Designing an antibody Fv against HxlR

The target is the HTH-type transcriptional activator HxlR, from Bacillota: MGQRKESDNIRCPLEYGLKIFGSRWNARIICVLSAKEVLRYSELRKQIGNITDAVLAASLKSLIESEIVVRKSYDEVPPRVEYSLSEKGASVVPIIQSICKWSGIFYKL

The starting Fv, numbered sequentially along each chain: VH: DVQLQESGPSLVKPSQTLSLTCSVTGDIVRSSAWSWIRKFPGNRLEYMGFVLERGKTIYNPSLKSRISITRDTSKNQYYLDLNSVTTEDTATYYCANGRGTYWGQGTLVTVSA VL: DIVLTQSPATLSVTPGNSVSLSCRASQSIGLYLHWYQQKSHESPRLLIKYAEIRASGIPSRFSGSGSGTDFTLSINSVETEDFGMYFCQQKYGETSTFGGGTKLEIK

The two are predicted to dock like this:
């Protein structure tokens, strides 16, 4: 799915939401950062588990481009880089909570 | 390790502009959302507004266009300007991050002739 | 404006007992409701975010519940350090608002 064409002016807010948290990795990153607030890359990878660096890097890049995750770099030697949720990213948490509540009825998790 | 501190005058005359500074350490001002909240005598809290990570501001409509929240990313500070104050603006003013997890200690501003 | 009505205005309790504080919204706000504690001469402290999630470092005796218009903050086995003001805050609307507060005091 590449570019939107000019003749396709229909906008579907659901598709935008699914782009952001329709990936299980994106949803897991949002949940971990909501719980831990601020993490470095290696801490985030450890908290998620069973994720490759390639997948985590791609997911973080996508979430940063969507302004859900903020990457903060501090002037230190070596530089300290941290990841956290933006205000936009934090506002997704209740949506994920609702999905979890619904799913729990059927999966008995 | 994130710390916020309000600074500014404790006394302002009616019709003047109240100007406060929030100094931030342990976080990067341009990378977070920041807010101003005030507590009136009688323990009523009012959310005044905030600035988002991209610089968009959202203000309490009751403050109409009297309020301005700005940032200086080079000083790692953000600011409150409240124009045309009256005695009804007497309150303790707090700066806080957008999520409300870090707050300044608060500064009492009295508006009195 | 979304109005948050907190009740009771004052709640007297003996340490060790449990209490529930109410916050009612003038319209549905989903789960976009937060709870704060403010003790005398201190800044507000975030207790519960998004109706039911404890903020970092908050003891497990604090819990939140509710959705839509009716929300509850529960404190199991109140400790002497818990006395003070409690506020709810909505972040559903474009502008945020606070409730009027409940004072928790020693009986």
């Amino acid at each position: 799915m590449g570019q939107r064409k000019e003749s396709d002016n229909i906008r579907c807010p659901l598709e935008y939401g699914l782009k952001i948290f329709g990936s299980r990795w994106n949803a897991r990153i949002i949940c971990v950062l909501s719980a831990k607030e601020v993490l470095r890359y290696s801490e985030l990878r450890k908290q998620i588990g069973n994720i490759t660096d390639a997948v985590l890097a791609a997911s973080l890049k996508s979430l940063i481009e969507s302004e859900i995750v903020v990457r903060k770099s501090y002037d230190e030697v070596p530089p300290r880089v941290e990841y956290s949720l933006s205000e936009k990213g934090a506002s997704v948490v209740p949506i994920i909570q609702s999905i979890c509540k619904w799913s729990g009825i059927f999966y008995k998790l | 390790d994130v710390q916020l501190q309000e600074s500014g005058p404790s006394l302002v005359k009616p019709s003047q502009t109240l100007s406060l500074t929030c100094s931030v350490t342990g976080d990067i001002v341009r990378s977070s959302a920041w807010s101003w909240i005030r507590k009136f005598p009688g323990n009523r809290l009012e959310y005044m507004g905030f600035v988002l990570e991209r610089g968009k501001t959202i203000y309490n409509p009751s403050l109409k266009s009297r309020i301005s929240i700005t940032r200086d990313t080079s000083k790692n500070q953000y600011y409150l300007d409240l124009n045309s104050v009256t005695t009804e603006d007497t309150a303790t003013y707090y700066c806080a991050n957008g999520r409300g997890t870090y707050w300044g200690q608060g500064t009492l501003v009295t508006v009195s002739a | 404006d979304i109005v948050l009505t907190q009740s009771p205005a004052t709640l007297s309790v003996t340490p060790g007992n449990s209490v529930s504080l109410s916050c009612r919204a003038s319209q549905s706000i989903g789960l976009y409701l937060h709870w704060y504690q403010q003790k005398s001469h201190e800044s507000p402290r975030l207790l519960i975010k998004y109706a039911e999630i404890r903020a970092s470092g908050i003891p497990s005796r604090f819990s939140g519940s509710g959705s839509g218009t009716d929300f509850t903050l529960s404190i199991n086995s109140v400790e002497t350090e818990d006395f003070g003001m409690y506020f709810c805050q909505q972040k559903y609307g474009e502008t945020s608002t606070f409730g009027g507060g409940t004072k928790l005091e020693i009986k």

All structures and binding effects described here are predicted by computation, and none has been measured in a laboratory.

1. The first mutant carries light-chain I53L and S56K. Ile53 only grazes target Val93 and Gln97, and Ser56 hardly reaches target Glu37. Against the starting design, the predicted binding verdict is favorable, and this mutant becomes the baseline. Leu53 now rests against Gln97, Lys56 lies against Glu37, and heavy-chain Arg99 gains contact with target Ala90. Closer packing and a positive charge near a glutamate may both help, but their shares cannot be separated.

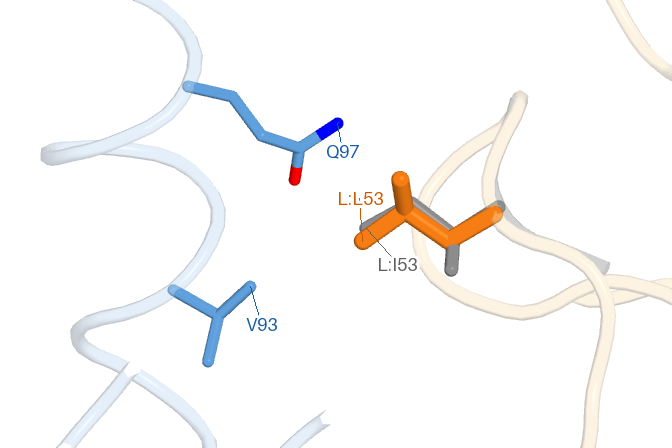
Light-chain I53L beside target Val93 and Gln97, with the old side chain gray, the new one orange and target residues blue. Here and below, any dashes link polar atoms that lie close in one sampled model; the text follows the consensus of the predictions, so the two can differ.

2. Heavy-chain S31N and R54I replace a serine touching target Lys72 and an arginine salt-bridged to target Glu67. Predicted affinity goes down sharply, so the baseline stays. Asn31 contacts target Val70 and Lys72, while Ile54 still touches Glu67 but cannot pair with its charge. Heavy-chain Arg99 also loses its hydrogen bonds to target Leu85 and Glu87. The lost polar interactions probably outweigh the added packing.

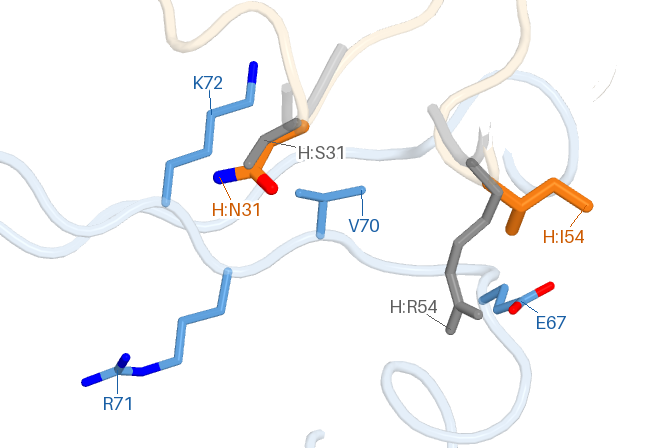
Heavy-chain S31N and R54I with target Glu67, Val70, Arg71 and Lys72.

3. Heavy-chain G98I adds a branched side chain in CDR-H3, where glycine just brushes target Glu87. In the predictions, this mutant underperforms the baseline and is dropped. Ile98 packs against Glu87, but heavy-chain Ala33, Glu53 and Arg99 each lose an interaction with that glutamate. The added bulk seems to displace its neighbors.

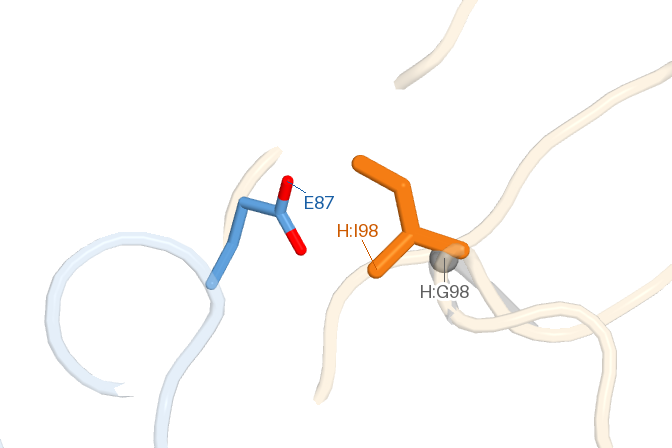
Heavy-chain G98I next to target Glu87.

4. Heavy-chain I28H changes a CDR-H1 isoleucine lying against target Lys72 and Tyr74. Its computed effect is to reduce binding, and the baseline stands. His28 keeps only the Tyr74 contact, and the heavy chain loses some of its hold on target Leu85 and Glu87. A flat, polar ring may fit the lysine's hydrocarbon stem less well than isoleucine does.

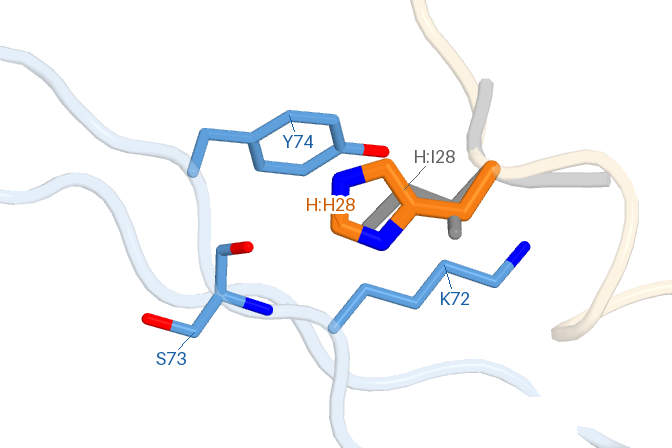
Heavy-chain I28H with target Lys72, Ser73 and Tyr74.

5. Heavy-chain S31L and L52F alter residues that touch target Lys72 and Glu87, respectively. Looking at this pair, the predicted verdict is favorable, and both replacements join the baseline. Leu31 and Phe52 keep those partners, and heavy-chain Phe50 now reaches Glu87 too, although some packing on target Glu67 and Leu85 disappears. The larger nonpolar groups plausibly cover the stems of the charged side chains better, but neither is tested alone.

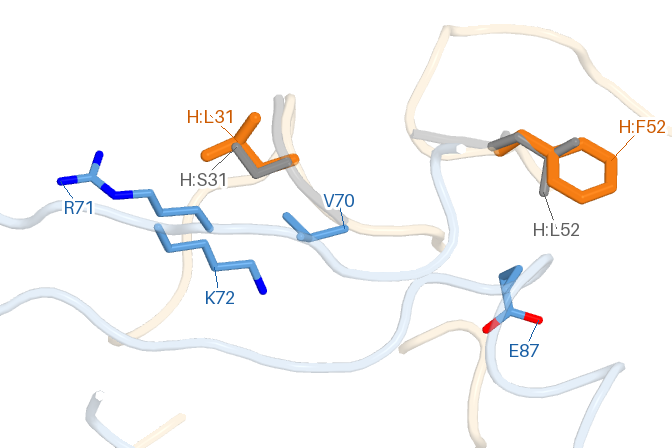
Heavy-chain S31L and L52F with target Val70, Arg71, Lys72 and Glu87.

6. Heavy-chain S32I replaces a CDR-H1 serine that hydrogen-bonds to target Lys72. Predicted affinity falls steeply, and the serine stays. Ile32 finds no lasting partner. Nearby, heavy-chain Asp27 and Leu31 let go of Lys72, and Ile28 leaves target Tyr74. The small polar residue apparently helps seat the whole loop against the target strand.

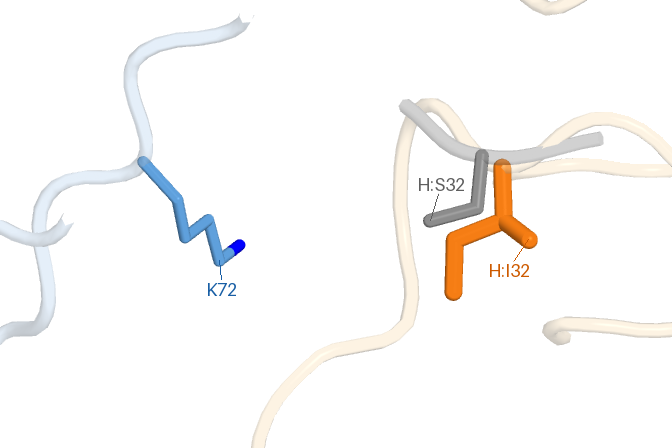
Heavy-chain S32I next to target Lys72.

7. Heavy-chain R99H changes a CDR-H3 arginine that touches target Ala90 and hydrogen-bonds through its backbone to target Glu87. As modelled, the mutant outperforms the baseline and takes its place. His99 keeps the backbone bond, adds hydrogen bonding and packing with Glu87, and bonds to the backbone of target Leu85. A close approach of like charges between heavy-chain Glu53 and target Glu87 also disappears. Hydrogen-bond geometry seems to matter more here than a full positive charge.

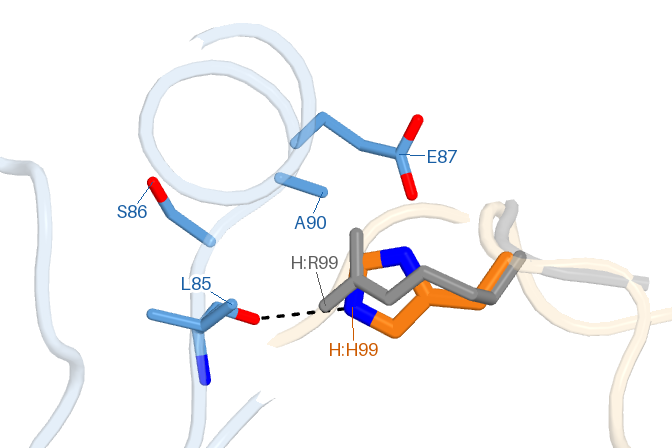
Heavy-chain R99H with target Leu85, Ser86, Glu87 and Ala90.

8. Heavy-chain D27Y and G98S replace the aspartate salt-bridged to target Lys72 and the glycine at the edge of target Glu87. Their expected effect is to reduce binding greatly, and neither is kept. Tyr27 packs and hydrogen-bonds with Lys72, and Ser98 hydrogen-bonds to Glu87. However, the salt bridge is gone, and heavy-chain Ile28, Ser32 and Ala33 all lose contacts. The new bonds probably fail to repay the disruption around them.

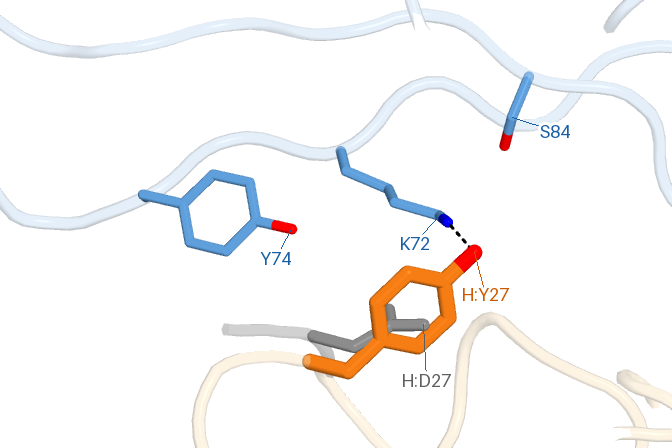
Heavy-chain D27Y with target Lys72, Tyr74 and Ser84.

9. Heavy-chain A33Y comes with light-chain L53P. Ala33 sits against target Glu87, and Leu53 against target Gln97. The computed binding verdict is strongly unfavorable, leaving the baseline unchanged. Tyr33 touches target Ser86 and hydrogen-bonds to Glu87, but heavy-chain His99 loses its own bonds to that glutamate, and Pro53 scarcely reaches Gln97. The tyrosine may crowd out a better partner, and the proline may also distort CDR-L2.

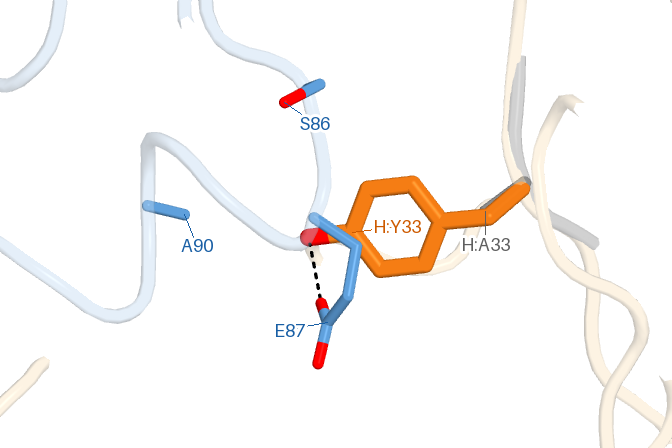
Heavy-chain A33Y with target Ser86, Glu87 and Ala90.

10. Heavy-chain S32Y and Y102R replace the serine bonded to target Lys72 and a CDR-H3 tyrosine that skims target Glu37. Predicted affinity goes down, and the pair is set aside. Tyr32 lies against target Val70, while Arg102 has no stable contact. Lys72 now bonds to the backbone of heavy-chain Gly26, which may partly offset the lost serine bond. As with S32I, heavy-chain Ile28 leaves target Tyr74.

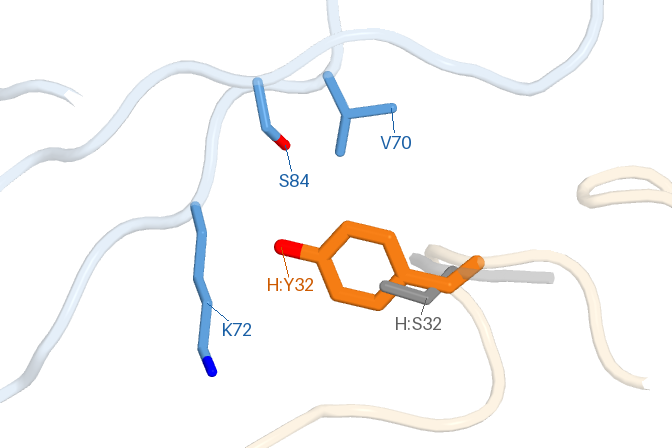
Heavy-chain S32Y with target Val70, Lys72 and Ser84.

11. Light-chain Y50F removes the hydroxyl from a CDR-L2 tyrosine that hydrogen-bonds to the backbone of target Ala90 and covers Ala90, Val93 and Pro94. This does essentially nothing to predicted binding, and the baseline keeps tyrosine. Phe50 retains the packing and the position's backbone bond to target Gln97. The hydroxyl therefore appears dispensable.

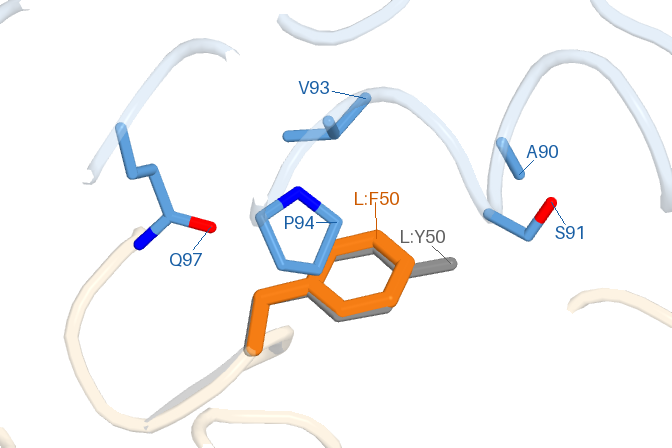
Light-chain Y50F with target Ala90, Val93, Pro94 and Gln97.

12. Heavy-chain D27I and light-chain Y50S replace the charge partner of target Lys72 and the ring covering target Ala90, Val93 and Pro94. This set is predicted to underperform the baseline and is discarded. Ile27 only grazes target Lys72 and Tyr74, Ser50 keeps just its backbone bond to target Gln97, and light-chain Lys49 loses a bond to target Ser34. The missing salt bridge, the uncovered helix or both could be responsible.

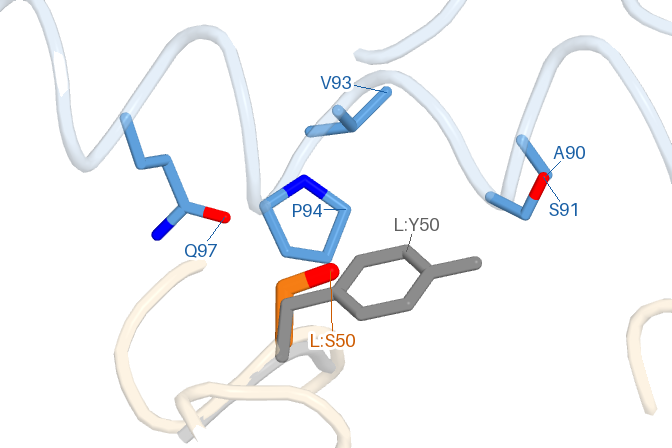
Light-chain Y50S with target Ala90, Val93, Pro94 and Gln97.

13. Heavy-chain D27I is now paired with heavy-chain E53Q. Asp27 pairs with target Lys72, while Glu53 in CDR-H2 lies along target Ser86 and Glu87 and bonds to the latter's backbone. The modelled verdict is strongly unfavorable, and the baseline holds. The complex has no reliable predicted arrangement, so contacts cannot explain the result.

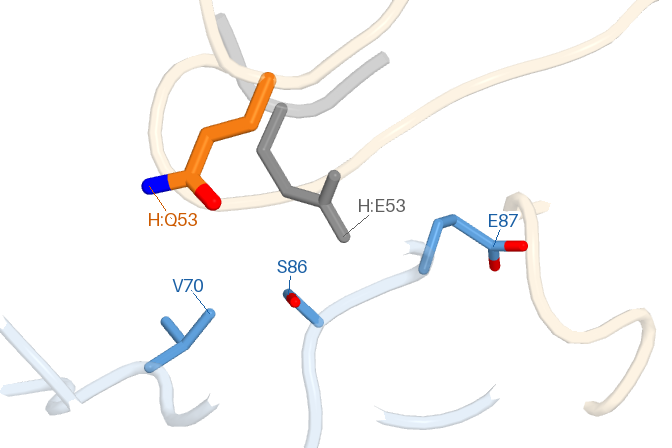
Heavy-chain E53Q with target Val70, Ser86 and Glu87.

14. Heavy-chain L31E accompanies light-chain Y32A. Leu31 touches target Lys72, while Tyr32 in CDR-L1 covers target Ser91 and Pro94 and bonds to the Ser91 backbone. Predicted affinity drops a long way, and neither replacement is retained. Glu31 touches Lys72 without forming a salt bridge, Ala32 makes no lasting contact, and light-chain Lys49 again loses a bond to target Ser34. Uncovering the helix and partly burying an unpaired charge are both plausible costs.

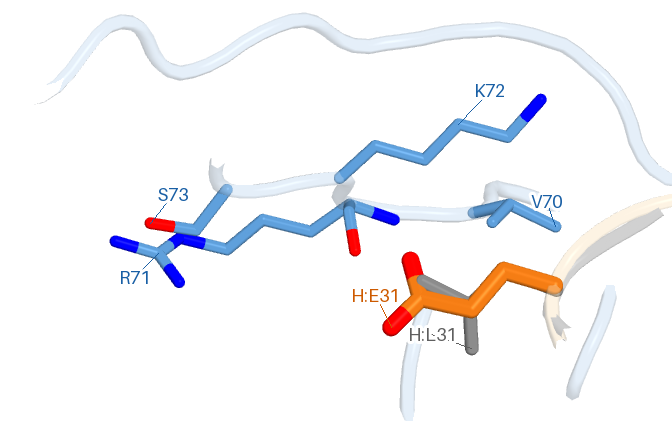
Heavy-chain L31E with target Val70, Arg71, Lys72 and Ser73.

15. Light-chain Y32K and Y50W replace tyrosines that both touch target Pro94 and bond to the backbones of target Ser91 and Ala90, respectively. Their computed effect is to improve binding, and the mutant becomes the baseline. Those hydrogen bonds disappear, but Lys32 still touches Pro94, and Trp50 spans target Ala90, Ser91, Val93 and Pro94. The broader ring may take over coverage of Ser91, while lysine, unlike alanine, is long enough to reach the helix. The credit belongs to the pair.

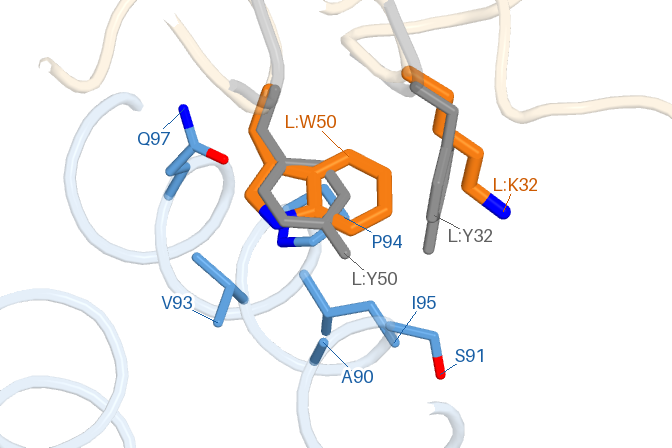
Light-chain Y50W and Y32K with target Ala90, Ser91, Val93, Pro94 and Gln97.

The best design overall carries heavy-chain S31L, L52F and R99H with light-chain Y32K, Y50W, I53L and S56K. It is predicted to bind far better than the starting Fv, and its interface is modelled with confidence.

Its sequence: VH: DVQLQESGPSLVKPSQTLSLTCSVTGDIVRLSAWSWIRKFPGNRLEYMGFVFERGKTIYNPSLKSRISITRDTSKNQYYLDLNSVTTEDTATYYCANGHGTYWGQGTLVTVSA VL: DIVLTQSPATLSVTPGNSVSLSCRASQSIGLKLHWYQQKSHESPRLLIKWAELRAKGIPSRFSGSGSGTDFTLSINSVETEDFGMYFCQQKYGETSTFGGGTKLEIK

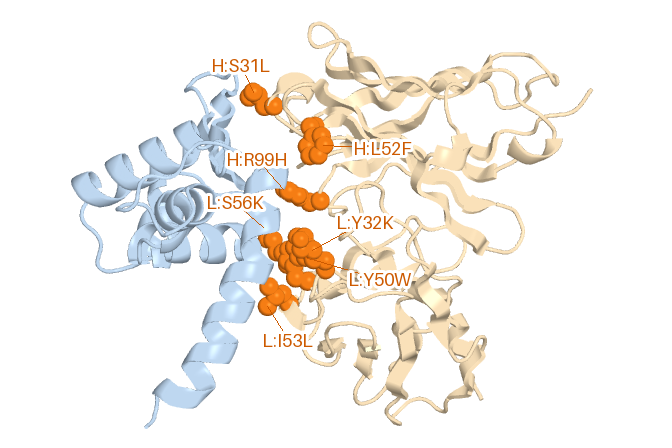
The whole final complex, with the target pale blue, the binder pale orange and side chains that differ from the start as orange spheres.

The predictions favor a binder that holds three patches of HxlR together. Around target Glu87, they favor a compact hydrogen-bonding histidine at heavy-chain position 99, with room left by the small heavy-chain Ala33 and Gly98. Heavy-chain Phe50, Phe52 and Glu53 surround the glutamate, and light-chain Lys91 pairs with its charge.

At target Lys72 and Tyr74, they favor an acidic Asp27 and a small polar Ser32 on the heavy chain, alongside aliphatic Ile28 and Leu31. Heavy-chain Arg54 adds a salt bridge to target Glu67. The evidence is most direct for Ile28 and Ser32, each of which is replaced on its own.

Along the target helix from Ala90 to Lys101, they favor light-chain coverage: an aromatic ring at position 50, a side chain at 32 long enough to reach target Pro94, and leucine at 53. Light-chain Glu52 and Lys56 place complementary charges by target Lys101 and Glu37.

The predictions argue against adding bulk at heavy-chain positions 32, 33 and 98, giving up the existing salt bridges, or cutting light-chain positions 32 and 50 down to small residues, although much of this rests on paired replacements. They favor new contacts that leave the network around target Lys72 and Glu87 intact.